Designing a minibinder against a Rhodobacterales copper-binding protein

A histidine ringed by methionines sits at the heart of this site on a copper-binding protein from Rhodobacterales, with positively charged side chains around the rim. Here an 86-residue minibinder is mutated against it. All structures and binding changes are estimates from a computer model, and none is measured.

Target sequence: MATTESGLILRDGFARAATPAAKAGAAFVVIENPTDMPDRLLAASTDAAKRVELHTHSMTDSGVMRMLHLPEGFEIPAGGQLVLERGGHHVMMMGLTRGLADGDAVEVTFTFERAGPVTVTLPVDLQRGAHGG

Starting binder: DEEVVFYPGSGSIGANLFELFDELLSVLEEAGIDTKIFFEFVRAALNGKVKKAKKLEKKIKKKLDKDDRKELKVFLKILRKYRRNQ

Predicted starting complex, target first:
């Protein structure tokens, strides 16, 4: 769990990859904004990967899913939250420089429009399931 | 913008499949491999086009190293599980 000077709260973060030798992985976090000012998650970075992107999925009422890279990032409403979770919005870590095994940790820097950069240590947790799915 | 259709009722199996799909796309992108063949493979597999899917799978495997093939195997297991739950 981490807090920004602006008052954002980052909680429940973790990372995972499909196999010990995977070259891509994903990271997840819940970002609460109890303040009266909106913010925006613009980017994430880590030395564990060559490139990091913010990815999302959209689903229509008929169940069609689209994968989207959102260069504008994700809004964090005033008094609201942004949820990065399995099966939803997530951080994609591309070109992993090392394997991600259960019990490892990954440092990820989240860059916010108002709050600036925030570095958190995310545990690698291969057992955590997707919510809402 | 390429699309893959995941039908309602996917639950956690569908979330796992989509996550692995995104991971494998990222692996292919970083390797400089045209990802359109992977989209075609997944669409063929999901639509029950068995012969087309097997042909595309072989093409994809040839482009992957040993470690990436292991991740593909994980994806294929989840894809089969997803189809059974449809």
């Amino acid at each position: 769990m981490a807090t920004t000077e602006s008052g954002l709260i980052l909680r429940d973060g973790f990372a995972r990859a499909a196999t010990p030798a995977a070259k891509a992985g994903a990271a997840f976090v819940v970002i609460e904004n109890p303040t009266d000012m909106p913010d925006r998650l613009l980017a994430a970075s880590t030395d564990a990967a060559k490139r990091v992107e913010l990815h999302t999925h959209s689903m229509t009422d008929s169940g069609v899913m689209r994968m989207l890279h959102l260069p504008e990032g994700f809004e964090i409403p005033a008094g609201g939250q942004l949820v990065l979770e399995r099966g939803g919005h997530h951080v994609m870590m591309m070109g992993l420089t090392r394997g991600l095994a259960d019990g490892d940790a990954v440092e990820v820097t989240f860059t916010f429009e108002r709050a600036g950069p925030v570095t958190v240590t995310l545990p690698v947790d291969l057992q955590r399931g997707a919510h809402g799915g | 913008d390429e699309e893959v259709v995941f039908y309602p009722g996917s639950g956690s199996i569908g979330a796992n499949l989509f996550e692995l799909f995104d991971e494998l796309l990222s692996v292919l992108e970083e390797a400089g491999i045209d990802t359109k063949i992977f989209f075609e493979f997944v669409r063929a597999a999901l639509n029950g086009k068995v012969k087309k899917a097997k042909k595309l799978e072989k093409k994809i495997k040839k482009k992957l190293d040993k470690d990436d093939r292991k991740e593909l195997k994980v994806f294929l297991k989840i894809l089969r599980k997803y189809r059974r739950n449809q």

The binder lays its first helix across the target's His55, Met67 and Met92. Its N-terminal strand runs beside the target's Val64 and Met65, and acidic residues in and just before its fourth helix approach the target's Lys23. Mutations always refer to the binder, and each mutant is built from and compared with the reference, the best design so far.

1. What do F18I and K70N do? Prediction: the pair is about neutral, so the reference stays. The binder's Phe18 rests against the target's His57, Met65 and Met67, while the smaller isoleucine reaches only Met65. Asn70 gives up a faint touch on the target's Thr19. The binder's Asp22 shifts a hydrogen bond from the target's His55 to His57, perhaps compensating.

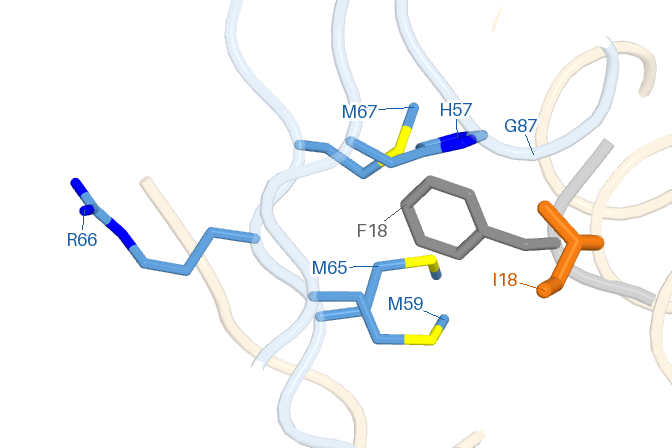
F18I, with the old side chain in gray, the new one in orange, and target residues including His57, Met65 and Met67 in blue. In every panel, a dashed line is a polar contact in that particular model; some don't hold up in repeat predictions, and the text doesn't count them.

2. How do S26A and E30L fare? Prediction: a gain, and this mutant becomes the reference. Binder Ala26 keeps serine's contacts with the target's Met92 and Met94. Leu30 gives up a salt bridge to the target's Arg51 but lies against Met94 and Gly95. Nonpolar side chains plausibly suit this greasy patch, though neither mutation is tested alone.

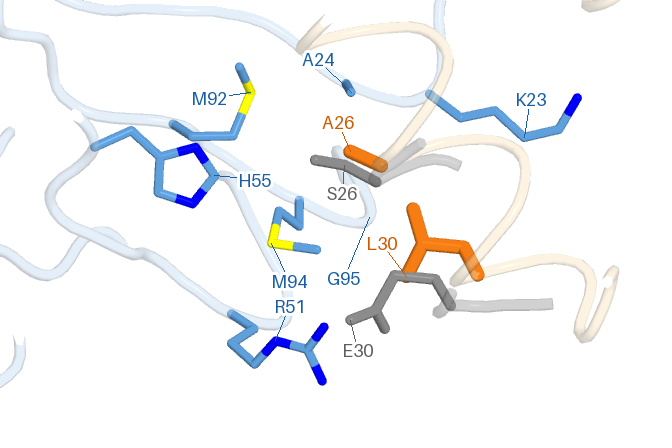
S26A and E30L beside the target's Arg51, Met92, Met94 and Gly95.

3. What happens with V27E and K70H? Prediction: affinity decreases. The binder's Val27 only grazes the target's Ala24, whereas glutamate contacts Lys23 and hydrogen-bonds to the Ala24 backbone. His70 stays marginal. Elsewhere the binder loses contacts with the target's His55, Met92 and Gly95, which may outweigh the additions.

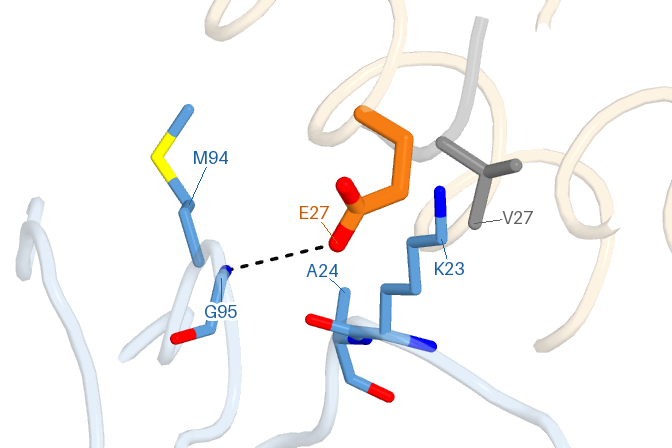
V27E near the target's Lys23 and Ala24.

4. What about A15L with E23R? Prediction: the combination is unfavorable. Leu15 gains contact with the target's Arg86. At binder position 23, however, arginine loses glutamate's hydrogen bond to the target's Ala18 backbone and its contact with Met92. It also brings positive charge near the target's Arg16, a likely source of repulsion.

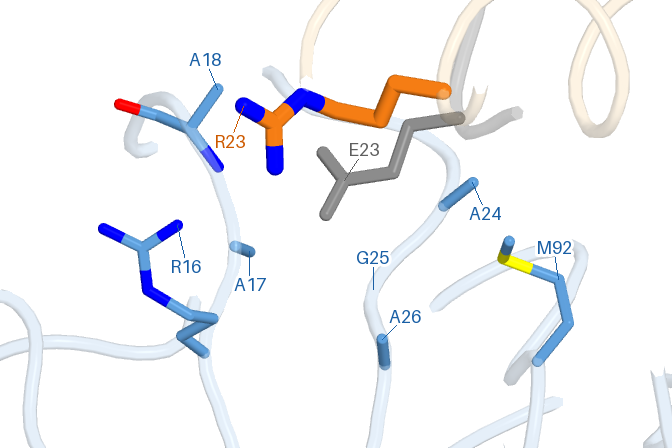
E23R among the target's Arg16, Ala18 and Met92.

5. Where do F21I and E23Y lead? Prediction: to a loss. Ile21 still meets the target's Met67, and Tyr23 lies along the target's Ala18, Ala22 and Ala24, hydrogen-bonding to the Lys23 backbone. But the binder's Asp22 loses its bond to His55, and binder positions 23 and 26 both leave Met92. The bulky ring may be unseating the helix.

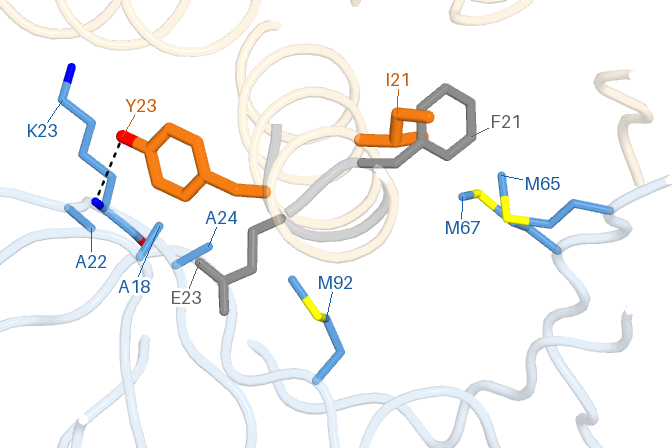
E23Y and F21I with the target's Ala18, Ala24, Met67 and Met92.

6. How does the binder respond to D22Y and D65S? Prediction: a large loss, with no reliable bound arrangement. The binder's Asp22 hydrogen-bonds to the target's His55 and His90, and its Asp65 pairs with the target's Lys23. Tyrosine is probably too large for the space between the histidines, but losing the salt bridge could also contribute.

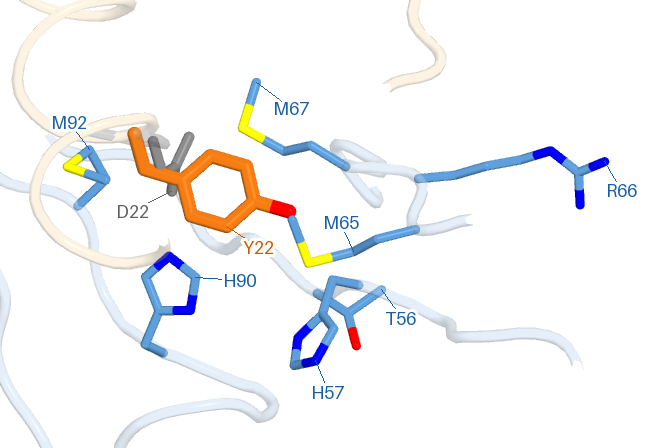
D22Y near the target's Met67, His90 and Met92.

7. What comes of E3M, A15D and E71F? Prediction: the trio is deleterious. Binder Met3 cannot reproduce glutamate's salt bridge to the target's Arg66 and only skims that strand. Asp15 finds no lasting partner, and Phe71 touches the target's Ala18 just as glutamate does. The missing charge pair is a reasonable suspect.

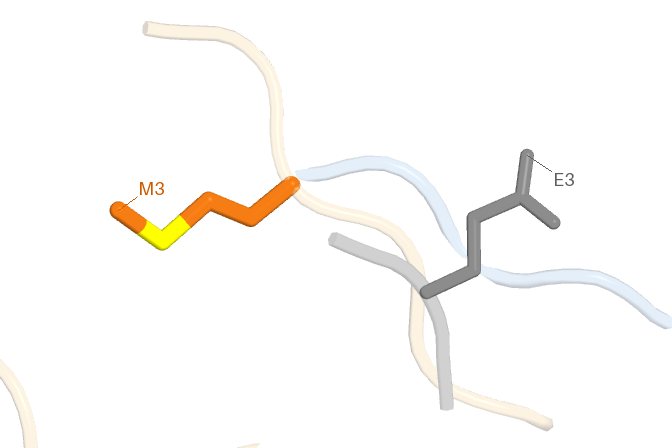
E3M, with the old binder overlaid on the new pose and no target residue near enough to draw.

8. What is the effect of E19D, D68A and K81E? Prediction: this mutant is less likely to bind. Asp19 keeps the salt bridges to the target's Arg16 and Arg86 but lacks the longer glutamate's snug contact with them. Ala68 abandons the salt bridge to the target's Lys23, and Glu81 loses a fleeting touch on the target's tail. Weaker anchoring at the basic rim may explain it.

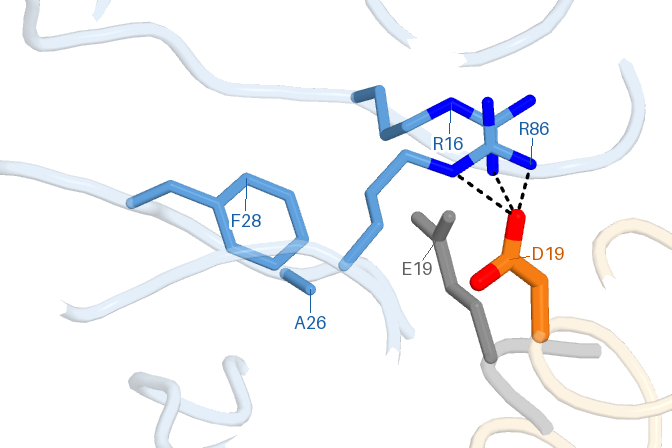
E19D beside the target's Arg16 and Arg86.

9. How do E3D and D68Q turn out? Prediction: affinity decreases sharply, and the model cannot place the binder with confidence. In the reference, the binder's Glu3 pairs with the target's Arg66 and its Asp68 with Lys23. One mutation shortens an acid and the other removes a charge, so both ends of the interface may loosen.

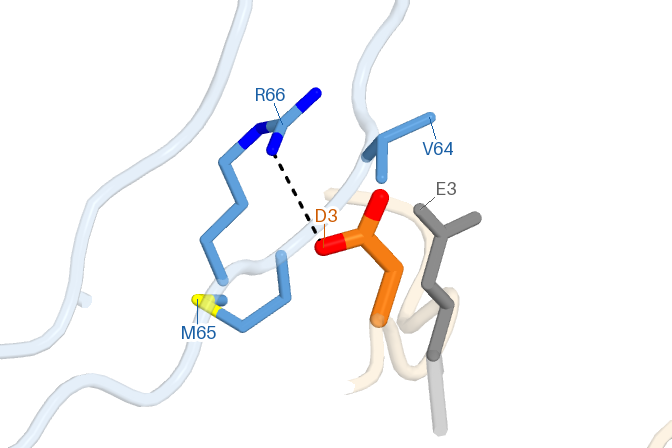
E3D next to the target's Val64, Met65 and Arg66.

10. What follows from G14M and E71A? Prediction: a large gain, and both mutations enter the reference. Neither new residue holds a steady contact with the target, and Ala71 even gives up glutamate's contact with the target's Ala18. The contacts do not explain this result. Methionine and alanine both favor helices, so a steadier binder is one possibility.

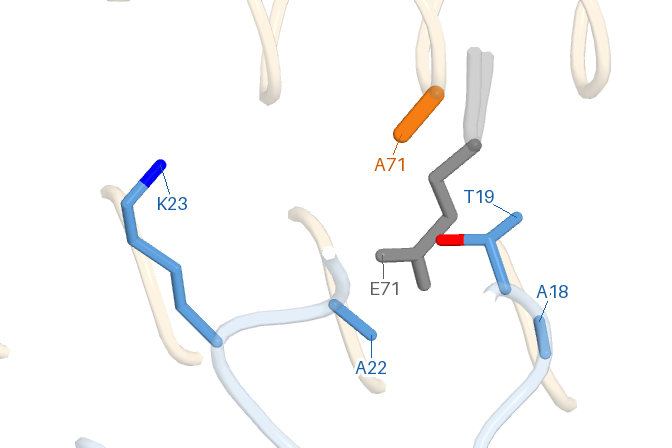
E71A near the target's Ala18, Thr19 and Lys23.

11. And V4A with E23D? Prediction: strongly unfavorable, leaving no dependable pose. The binder's Val4 shares a backbone hydrogen bond with the target's Met65, and alanine is a poorer strand former. Aspartate may be too short to reach the target's Ala18 and Ala24 as the binder's Glu23 does. Either could be responsible.

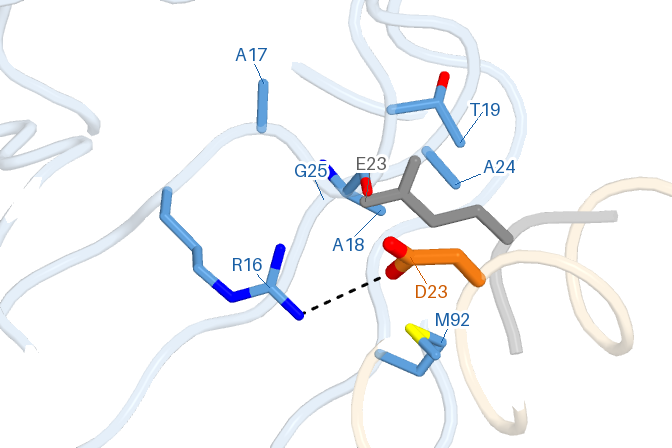
E23D with the target's Ala17, Ala18 and Ala24.

12. What do S10P, E23M and K77R bring? Prediction: affinity increases, and all three are carried forward. Binder Met23 trades glutamate's backbone hydrogen bond for broad contact with the target's Ala17, Ala18, Ala24, Gly25, Ala26 and Met92. A flexible, nonpolar chain seems well matched to this alanine-lined hollow. Pro10 and Arg77 have no steady target contacts, though indirect contributions remain possible.

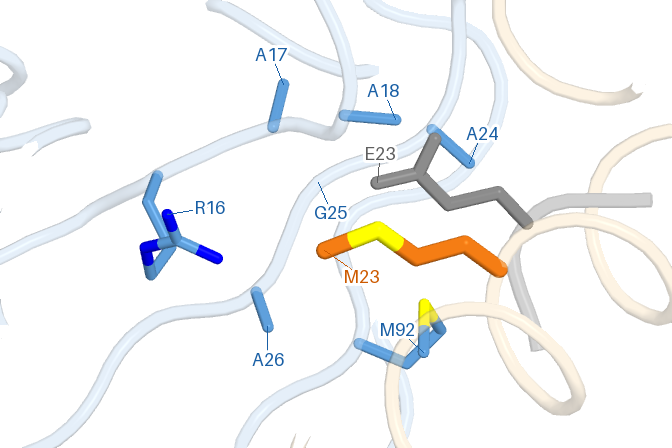
E23M among the target's Ala17, Ala18, Ala24, Gly25, Ala26 and Met92.

13. How does the model treat E2S and F21H? Prediction: the pair is highly deleterious. The binder's Phe21 covers the target's Met65 and Met67, while the smaller, more polar histidine keeps only Met65. Ser2 loses just a glancing contact, which points to the uncovered Met67 as the likelier cause.

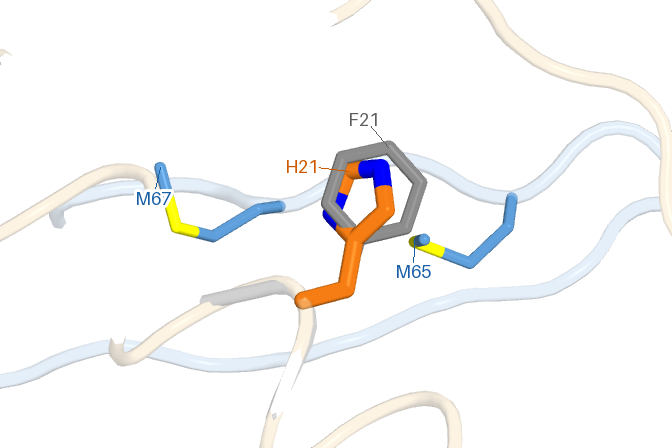
F21H beside the target's Met65 and Met67.

14. What results from E3D and E19P? Prediction: a steep loss. Asp3 retains its salt bridge to the target's Arg66, but Pro19 forfeits glutamate's bridges to Arg16 and Arg86, merely leaning on the latter. Proline also tends to disrupt helices, so binder position 19 probably accounts for more of the damage.

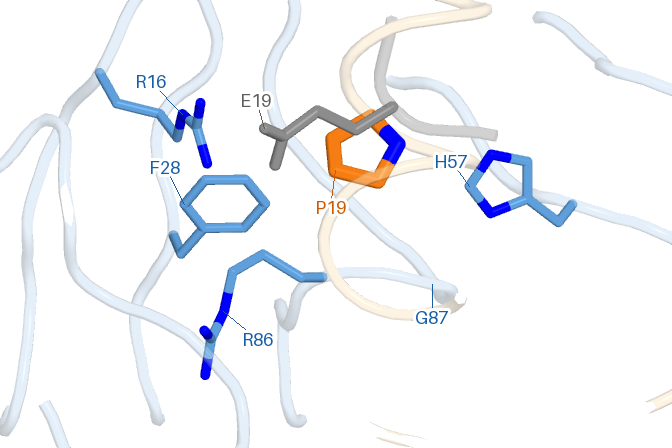
E19P near the target's Arg16, Phe28 and Arg86.

15. How about F6M, E19S and K70A? Prediction: binding weakens. Met6 keeps the backbone hydrogen bond to the target's Gly63 but loses the ring's contact with Met65. Ser19 touches the target's Arg86 without a charge to pair with it or with Arg16. Ala70 changes little at the interface, leaving the other two as the main suspects.

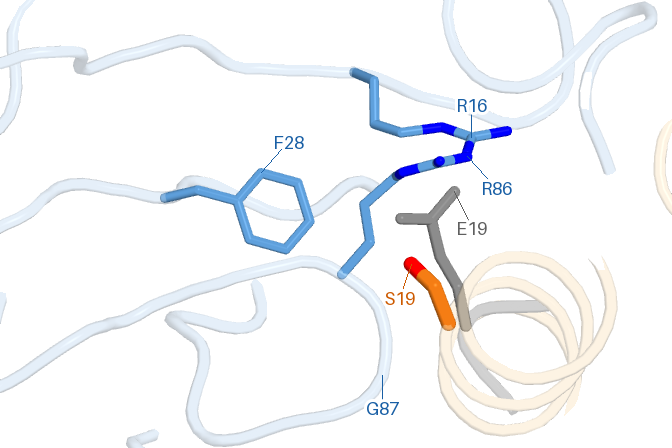
E19S with the target's Arg16 and Arg86.

16. What happens with F18P, E19I and D68E? Prediction: the mutant is far less likely to bind, and no trustworthy pose emerges. Proline removes a ring that spans the target's His57, Met59, Met65 and Met67, and may distort the helix. Ile19 cannot form salt bridges with the target's arginines, while Glu68 lengthens the acid facing Lys23. Their effects cannot be separated.

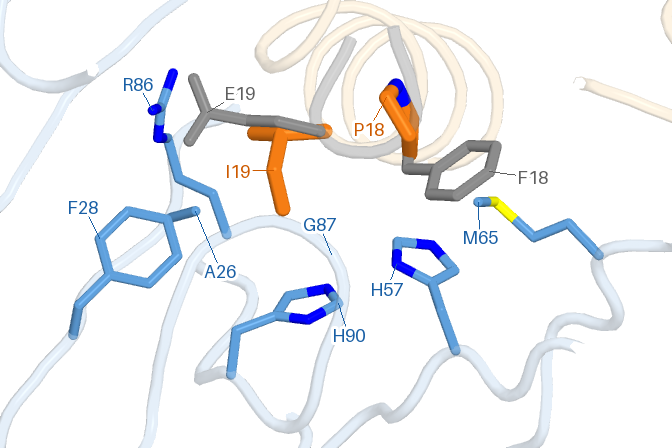
E19I and F18P near the target's His57, Met65 and Arg86.

The best design is mutant 12, which carries S10P, G14M, E23M, S26A, E30L, E71A and K77R. It has a confidently modelled interface and a large predicted gain over the start.

Final binder: DEEVVFYPGPGSIMANLFELFDMLLAVLELAGIDTKIFFEFVRAALNGKVKKAKKLEKKIKKKLDKDDRKALKVFLRILRKYRRNQ

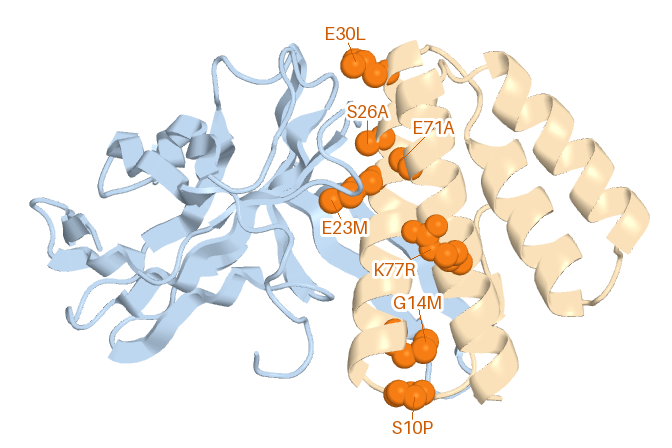
The final complex, with the target in pale blue, the binder in pale orange and the mutated side chains as orange spheres.

So what does this target want? Every mutant combines mutations, so lessons about single positions are inferences. The predictions favor nonpolar cover for the target's methionines: the binder's Phe6 and Phe21 over Met65, Phe21 and Leu25 over Met67, and Ala26 and Leu30 along Met92 and Met94. Binder position 18 appears to accept phenylalanine or isoleucine. At position 23, designs with methionine in the alanine-lined hollow fare best, while those with arginine, tyrosine or aspartate lose ground.

The predictions also favor keeping the binder's acids: Asp22 at the target's His55 and His90, Glu19 between Arg16 and Arg86, Glu3 at Arg66, and Asp65 and Asp68 at Lys23. Binder positions 4 and 6 pair their backbones with the target's strand and likely need strand-friendly residues. Met14 and Ala71 are worth retaining together, although neither makes steady contact. The changes to avoid, by the model, are prolines at binder positions 18 and 19, bulk at 22, a polar ring at 21, positive charge near the target's Arg16, and removal of the acids facing its Arg16, Lys23, Arg66 and Arg86.